# Shaping a nanobody against an Aneurinibacillus CxxH/CxxC protein

The starting design is a 121-residue nanobody (VHH) with no settled position on its target, a CxxH/CxxC protein from Aneurinibacillus. All structures and outcomes here come from computer prediction, and none from laboratory measurement.

Target sequence: MLDPVKKEYLENGGERFIVCAADQLELALDEFVDEYGEAPDVYVLSEVEKEVVGWKAPKTCRYSAEKPAYILL

Starting design: EVQLLESGGGEVQPGGSLRLSCAASGFTFSSHSMHWYRQAPGKQREWVSTISRSGNTYYASSVKGRFTISRDNAKNTLYLQMSSLRAEDTAVYYCAKLKSGLGSGLESYYWGQGTLVTVKP

Here is the predicted structure of the unmutated complex.
Amino acid sequence: MLDPVKKEYLENGGERFIVCAADQLELALDEFVDEYGEAPDVYVLSEVEKEVVGWKAPKTCRYSAEKPAYILL
Amino acid sequence: EVQLLESGGGEVQPGGSLRLSCAASGFTFSSHSMHWYRQAPGKQREWVSTISRSGNTYYASSVKGRFTISRDNAKNTLYLQMSSLRAEDTAVYYCAKLKSGLGSGLESYYWGQGTLVTVKP
């Protein structure tokens, strides 16, 4: 279940997030903390797409053209 | 200006080894994660490995156990030690640095010119 604060953030066009493939999750966590100074929540991307109607997920991961599996925000 | 210059590519037999280097300038090298990517002919550029600024290492599943990423912050140099090379490792290998934490996809990176690794069948 997406945190209501994070849901509202995405609904309002927030862009502070990383999407990644399953084998990139540890890397994405490290880089999120390095970049933003705080630990992210981690969600399965397909569940966020279902819950945040009208939100358009990136089609590719931060690190590759692979289909993303997770979102960090 | 960020500059990345790869070297060390060449032809090698299956099972062989190569060590790639990337000389970096134009930014504080020790303060950034550094990445290796590769691109085989006719394929999309794919992530190979990353080393964080604190030295934590990460690998794509296809290379884990065979490749070792390292860095020398005193020399502003990134390395990739490749072992047990296979035909599917044939590609142009690129050194990369993320431009910013915003955006996604490959346009978010500074790239070197690449160095060709050919593993003979």
């Amino acid at each position: 279940m997406l945190d209501p604060v994070k849901k509202e953030y995405l609904e309002n066009g927030g862009e502070r997030f990383i999407v990644c493939a399953a084998d990139q999750l540890e890397l994405a966590l490290d880089e999120f903390v390095d970049e933003y100074g705080e630990a992210p929540d981690v969600y399965v991307l397909s569940e966020v797409e279902k819950e945040v109607v009208g939100w358009k997920a990136p089609k590719t991961c931060r690190y590759s053209a692979e289909k993303p599996a997770y979102i960090l925000l | 200006e960020v500059q990345l210059l790869e070297s060390g590519g060449g032809e090698v037999q299956p099972g062989g080894s190569l060590r790639l280097s990337c000389a970096a300038s134009g930014f504080t090298f020790s303060s950034h994660s550094m990445h290796w990517y590769r691109q085989a002919p006719g394929k999309q550029r794919e992530w190979v490995s990353t080393i964080s600024r604190s030295g934590n290492t990460y690998y794509a599943s296809s290379v884990k156990g065979r490749f070792t990423i390292s860095r020398d912050n005193a020399k502003n140099t990134l390395y990739l030690q490749m072992s047990s090379l296979r035909a599917e490792d044939t590609a142009v290998y690129y050194c990369a640095k993320l431009k910013s934490g915003l955006g996604s996809g490959l346009e978010s990176y500074y790239w070197g010119q690449g160095t060709l690794v050919t593993v003979k069948p």

Residues are numbered sequentially along each chain, without an antibody numbering scheme. Each round changes the parent, the best design so far, and is compared with it. CDR1, CDR2 and CDR3 are the nanobody's variable loops.

## Round 1: H35N, L98K, G105Y

H35N alters CDR1, while L98K and G105Y alter CDR3. None of the old residues has reliable contacts. The combination is predicted to be neutral, and the parent stays.

In the variant, Y105 rests on target P58 and N35 grazes target E31. K98 lies against target R62, where repulsion between positive charges may offset any useful packing.

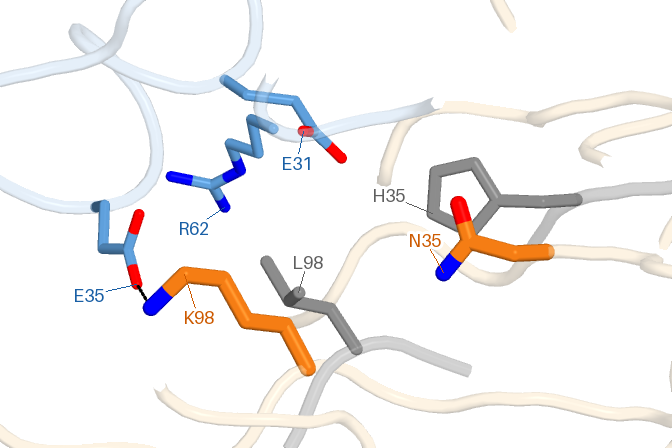
L98K and H35N near target E31, E35 and R62, with old side chains gray, new ones orange and target residues blue. The close-ups each come from a single predicted structure, whose polar contacts are dashed; some don't hold up in repeat predictions, and the text doesn't count them.

## Round 2: Y58N, L106T

Y58N in CDR2 and L106T in CDR3 put smaller, polar side chains at positions with no established partners. The variant ranks worse and is dropped. It also lacks a settled position, so contacts cannot explain the result.

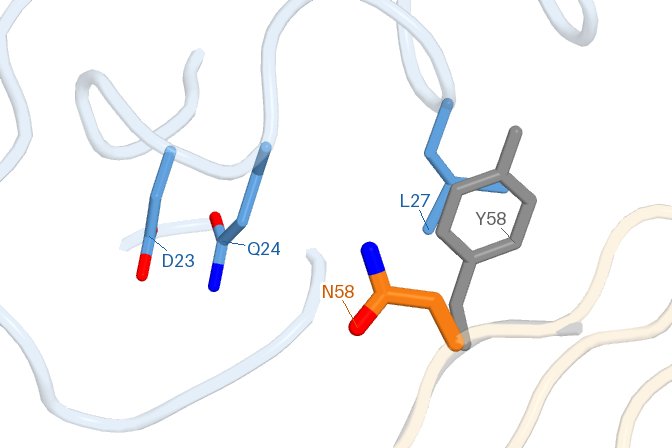
Y58N near target D23, Q24 and L27, with the old binder laid onto the new pose.

## Round 3: S33F, S104Y

Two serines without defined contacts become aromatic, through S33F in CDR1 and S104Y in CDR3. The pair is expected to enhance affinity greatly, and the variant becomes the parent.

The binder now has a definite position. F33 lies across L27, D30, E31 and D34 on the target's helical face. Y104 hydrogen-bonds to the backbone of target F17 and V19 and packs against I18, V19, P58, C61 and R62, where strand meets loop. The rings probably provide two anchors beyond a serine's reach, though their contributions are not separated.

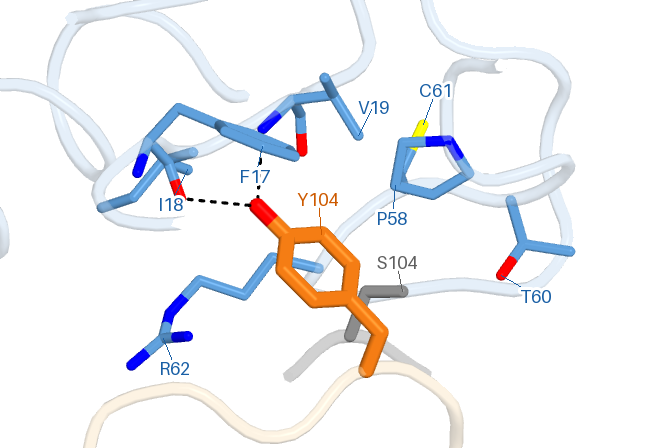
S104Y among target F17, I18, V19, P58, T60, C61 and R62.

## Round 4: G105M, Y109T

In CDR3, G105M replaces a glycine that brushes target R62, and Y109T removes a tyrosine that hydrogen-bonds to that arginine's backbone. The result is a large predicted loss, and neither change is kept.

The binder no longer settles on the target. Methionine may distort the loop beside Y104, or threonine may be too short to stand in for the ring.

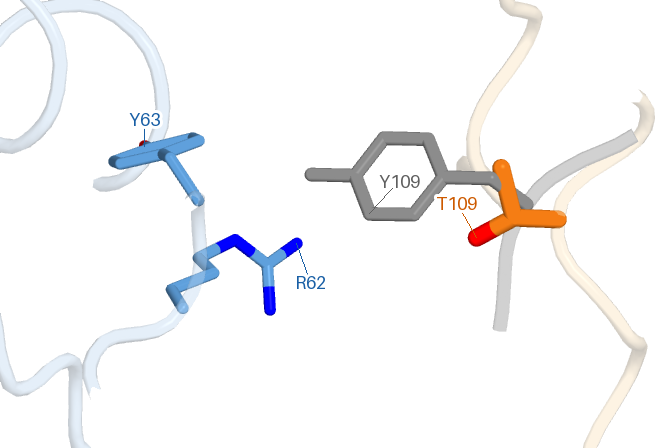
Y109T near target R62 and Y63, with the variant laid onto the parent's pose.

## Round 5: M34T, R53K, L98D

M34T changes a CDR1 residue with no steady target contact. R53K changes a CDR2 residue salt-bridged to target D34, and L98D replaces a leucine that skims target E31 and R62. The variant is superior by the score, and all three changes carry forward.

D98 forms a salt bridge with target R62, which plausibly outweighs its closeness to the negative E31. K53 keeps the D34 bridge and adds packing, while T34 has no steady partner. Elsewhere, binder L102 gains contact with target E31, and Y104 loses its bond to F17. The new bridge is a likely contributor, but it is not tested alone.

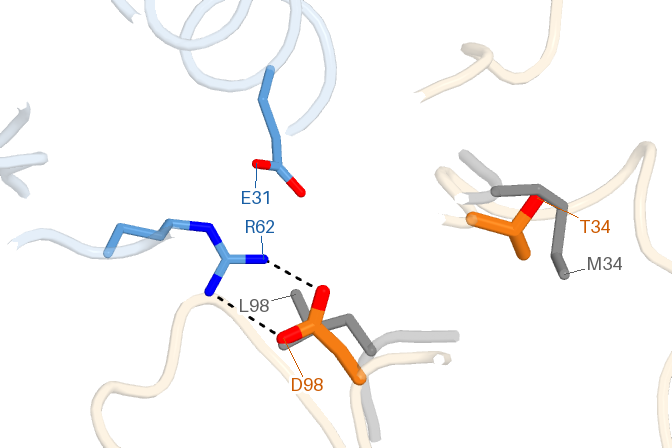
L98D and M34T with target E31 and R62.

## Round 6: F33M, Y104F

F33M removes the ring lying on target L27, D30, E31 and D34. Y104F takes the hydroxyl from a residue that bonds to target V19's backbone and packs on V19, P58, C61 and R62. Together they are predicted to be strongly deleterious and are discarded.

M33 reaches only L27 and E31, and F104 keeps just a glancing contact with R62. The hydroxyl may be what seats that ring, although reduced coverage of the helix could also matter.

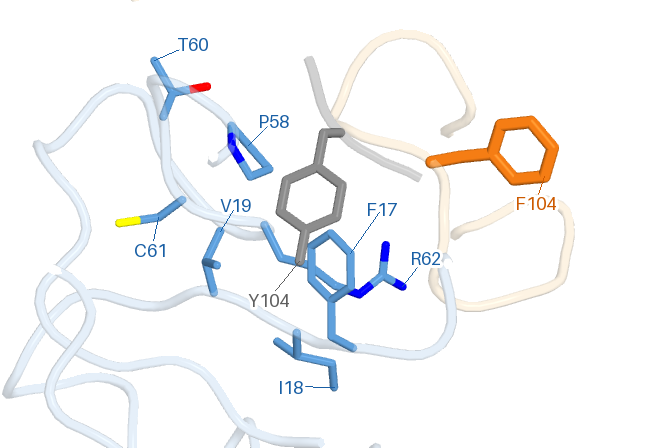
Y104F among target F17, I18, V19, P58, T60, C61 and R62.

## Round 7: F29I, S108A, Y109F

F29I in CDR1 and S108A in CDR3 alter residues without steady target contacts, while Y109F alters the tyrosine bonded to target R62's backbone. This set ranks better and becomes the parent.

I29 stays out of the interface, A108 grazes target R62, and F109 lightly meets R62 and Y63. Binder Y104 regains its bond to target F17, perhaps through a subtle shift of the loop. The hydrogen bond from position 109 appears dispensable.

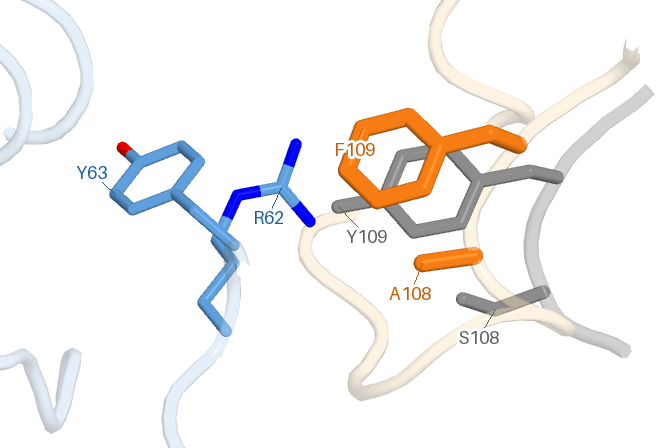
Y109F and S108A beside target R62 and Y63.

## Round 8: D98I, L102M

D98I replaces the aspartate bridged to target R62. L102M, also in CDR3, replaces a leucine nestled against target I18, E35, Y36 and R62. The changes are expected to reduce affinity, so the parent stands.

M102 keeps the same partners, whereas I98 only skims E31 and R62. Losing the salt bridge is therefore the likelier cause.

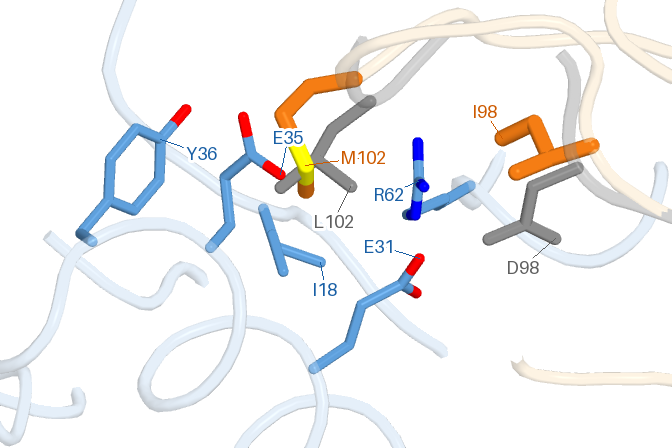
L102M and D98I with target I18, E31, E35, Y36 and R62.

## Round 9: L102M, Y104L, F109Y

L102M again changes the leucine on target I18, E35, Y36 and R62. Y104L removes the tyrosine bonded to target F17 and V19, and F109Y adds a hydroxyl to a ring brushing R62 and Y63. Inferior by the score, the variant is set aside.

L104 has no steady contact, M102 retains only Y36, and Y109 touches what F109 did. Since M102 keeps its partners in round 8, its retreat here suggests that Y104 helps hold the surrounding loop in place.

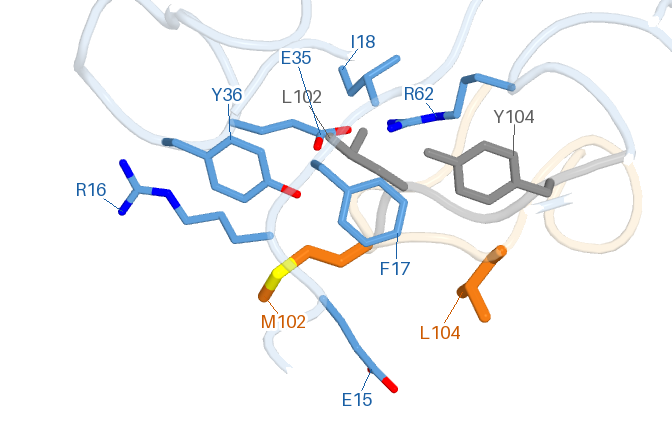
L102M and Y104L with target E15, R16, F17, I18, E35, Y36 and R62.

## Round 10: Y58N, G105L

Y58N shortens a residue that lies on target E26, L27 and D30 and hydrogen-bonds to D30. G105L enlarges a glycine that lightly touches target C61 and R62. The variant ranks far worse and is rejected.

N58 still meets E26 and L27 but loses D30, and binder N56 also loses its bond to D30. L105 merely grazes target R62 and S64. Asparagine probably lacks the reach of tyrosine, and replacing the flexible glycine may add strain.

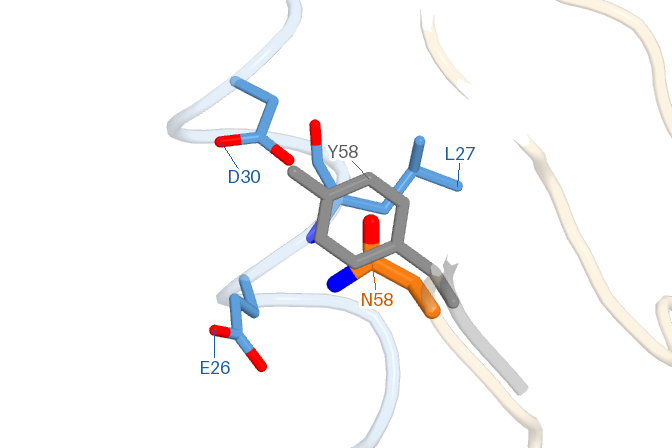
Y58N against target E26, L27 and D30.

## Round 11: F33S, S52G, D98P

F33S removes the ring on the target helix, S52G trims a CDR2 serine that brushes target D30, and D98P removes the charge paired with target R62. A large predicted loss follows, leaving the parent in place.

S33 hydrogen-bonds to target E31 but loses the broad packing. G52 still brushes D30, and P98 only skims E31 and R62. Binder W47 loses its packing on target D23, K53 its bridge to D34, and N56 its bond to D30. Removing two supports at once may loosen the fit along the whole helix.

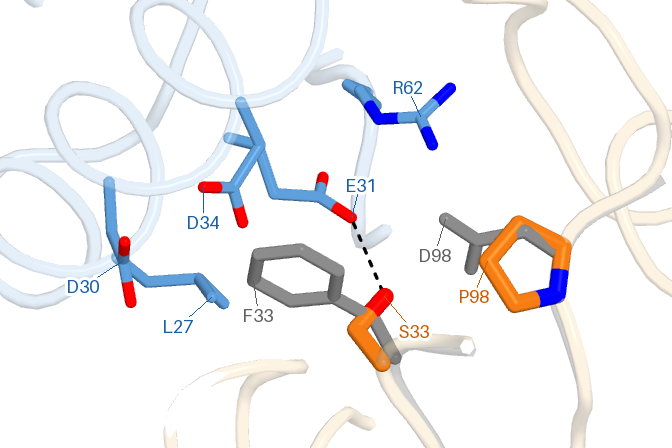
F33S and D98P with target L27, D30, E31, D34 and R62.

## Round 12: T50Y, Y104K

T50Y enlarges a CDR2 threonine resting on target L27, and Y104K replaces the ring bonded to target F17 and V19. This pair is expected to reduce affinity sharply and is not kept.

No reliable placement remains. Tyrosine may crowd L27, while a flexible, positive lysine seems a poor substitute for a ring packed against target R62.

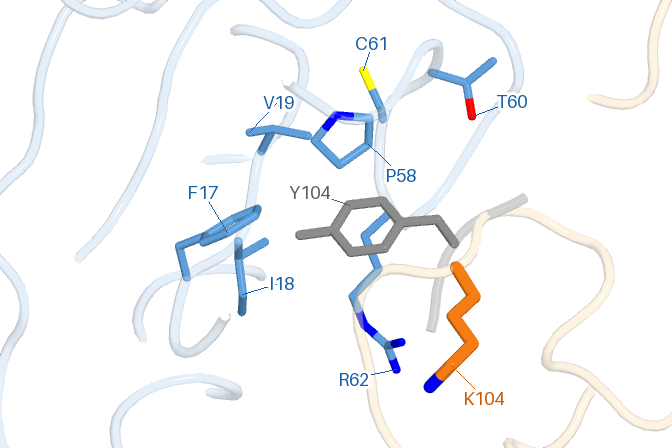
Y104K near target F17, V19, P58, C61 and R62, with the variant laid onto the parent's pose.

## Round 13: S52L, D98L, Y104S

S52L adds bulk where serine brushes target D30. D98L removes the partner of target R62, and Y104S shortens the tyrosine lodged between target strand and loop. The variant is far inferior by the score and is discarded.

Again the binder has no definite position. Both CDR3 changes restore starting residues, probably forfeiting the bridge and the aromatic anchor, and L52 may also crowd the helix.

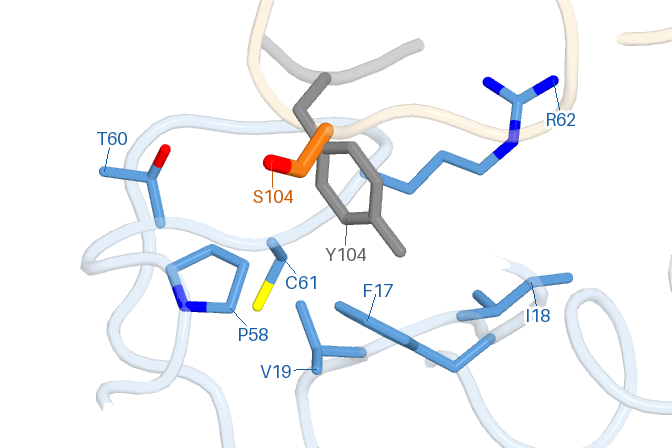
Y104S with target F17, I18, V19, P58, T60, C61 and R62.

## Round 14: S52G, L106E

S52G trims the serine beside target D30, and L106E puts a charge on a CDR3 position with no steady target contact. The pair is predicted to be beneficial and carries forward.

G52 still grazes D30, E106 finds no steady partner, and binder N56 loses its bond to D30. These contacts do not explain the gain. The result does suggest that neither S52G nor the lost N56 bond drives the decline in round 11.

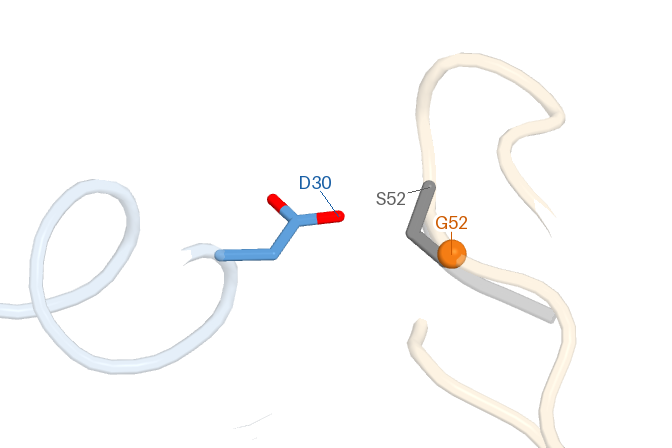
S52G beside target D30.

## Round 15: F33Y, L102Y

F33Y adds a hydroxyl to the ring on the target helix. L102Y enlarges the leucine fitted among target I18, E31, E35, Y36 and R62. The predicted loss is large, and the parent is retained.

Y33 keeps its packing and adds a hydrogen bond to target D30, but Y102 holds only E35. Target R62 loses both its bridge to binder D98 and its bond to the backbone of binder G103. A ring at 102 probably fits poorly and displaces CDR3.

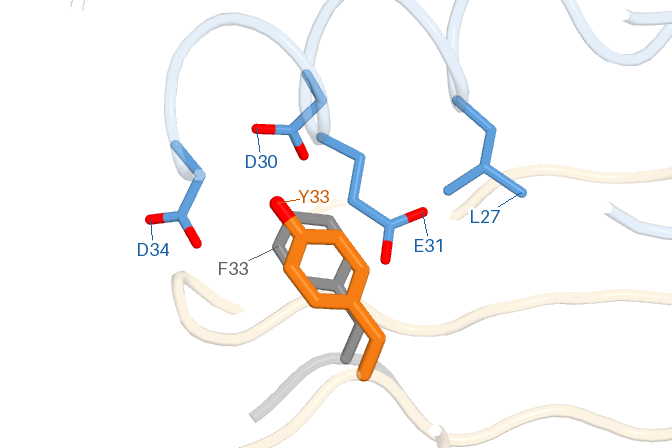
F33Y against target L27, D30, E31 and D34.

## Round 16: D98Y, L102F

D98Y replaces the aspartate paired with target R62, and L102F replaces the leucine among I18, E31, E35, Y36 and R62. The variant ranks far worse and is dropped.

Y98 packs on R62 without a salt bridge, and binder H35 gains contact with target Y63. F102 reaches only E35, and binder G103 again loses its bond to R62. The repeated pattern supports the inference that position 102 cannot comfortably hold a ring.

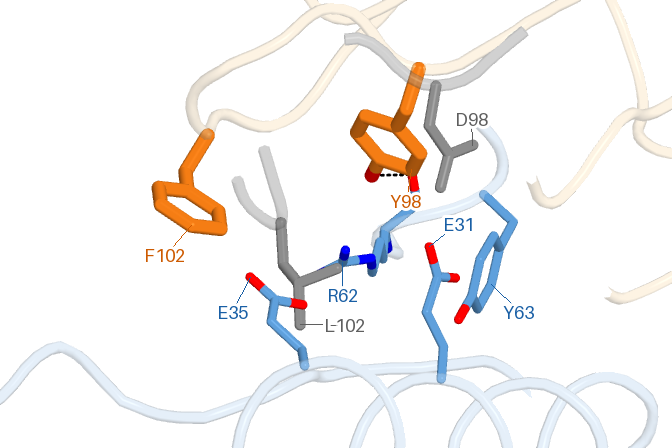
L102F and D98Y with target E31, E35, R62 and Y63, with the old binder laid onto the new pose.

## The final design and what the target wants

The best design comes from round 14 and ranks far better than the start, with a confidently predicted interface. It carries F29I, S33F, M34T, S52G, R53K, L98D, S104Y, L106E, S108A and Y109F.

Final design: EVQLLESGGGEVQPGGSLRLSCAASGFTISSHFTHWYRQAPGKQREWVSTIGKSGNTYYASSVKGRFTISRDNAKNTLYLQMSSLRAEDTAVYYCAKDKSGLGYGEEAFYWGQGTLVTVKP

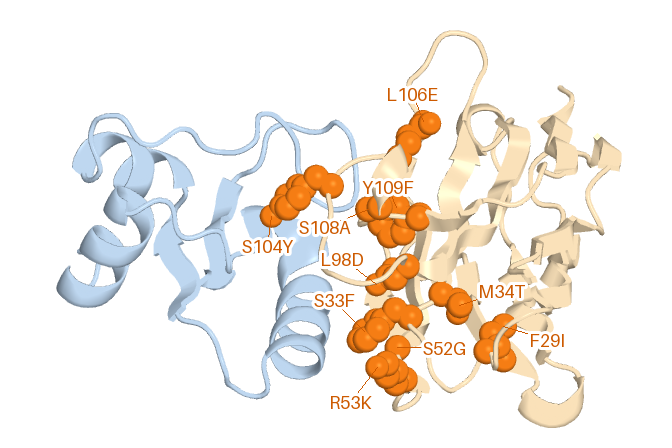
The final complex, with the target pale blue, the binder pale orange and side chains that differ from the start as orange spheres.

On the target's acidic helical face, the predictions favor broad aromatic packing from binder F33 and Y58 around target L27 and D30. A compact T50 rests on L27, and a positive K53 pairs with target D34. The framework extends the interface: binder W47 lies on target D23, Q24, L27 and Y63, S61 bonds to D23, Y37 bonds to Y63's backbone, and Q44 meets A65.

Around target R62, the predictions favor an aspartate at binder position 98 for the salt bridge and an aliphatic leucine at 102, with G103 supplying a backbone hydrogen bond. At 104 they favor tyrosine, whose ring packs between strand and loop while it bonds to the backbone of target F17 and V19.

The changes to avoid, by these predictions, are replacing Y104 or D98, removing the rings at 33 and 58, adding rings at 50 or 102, and enlarging G105 once the loop is seated. Every round combines changes, so these preferences are inferences, firmest where the same pattern of lost contacts recurs.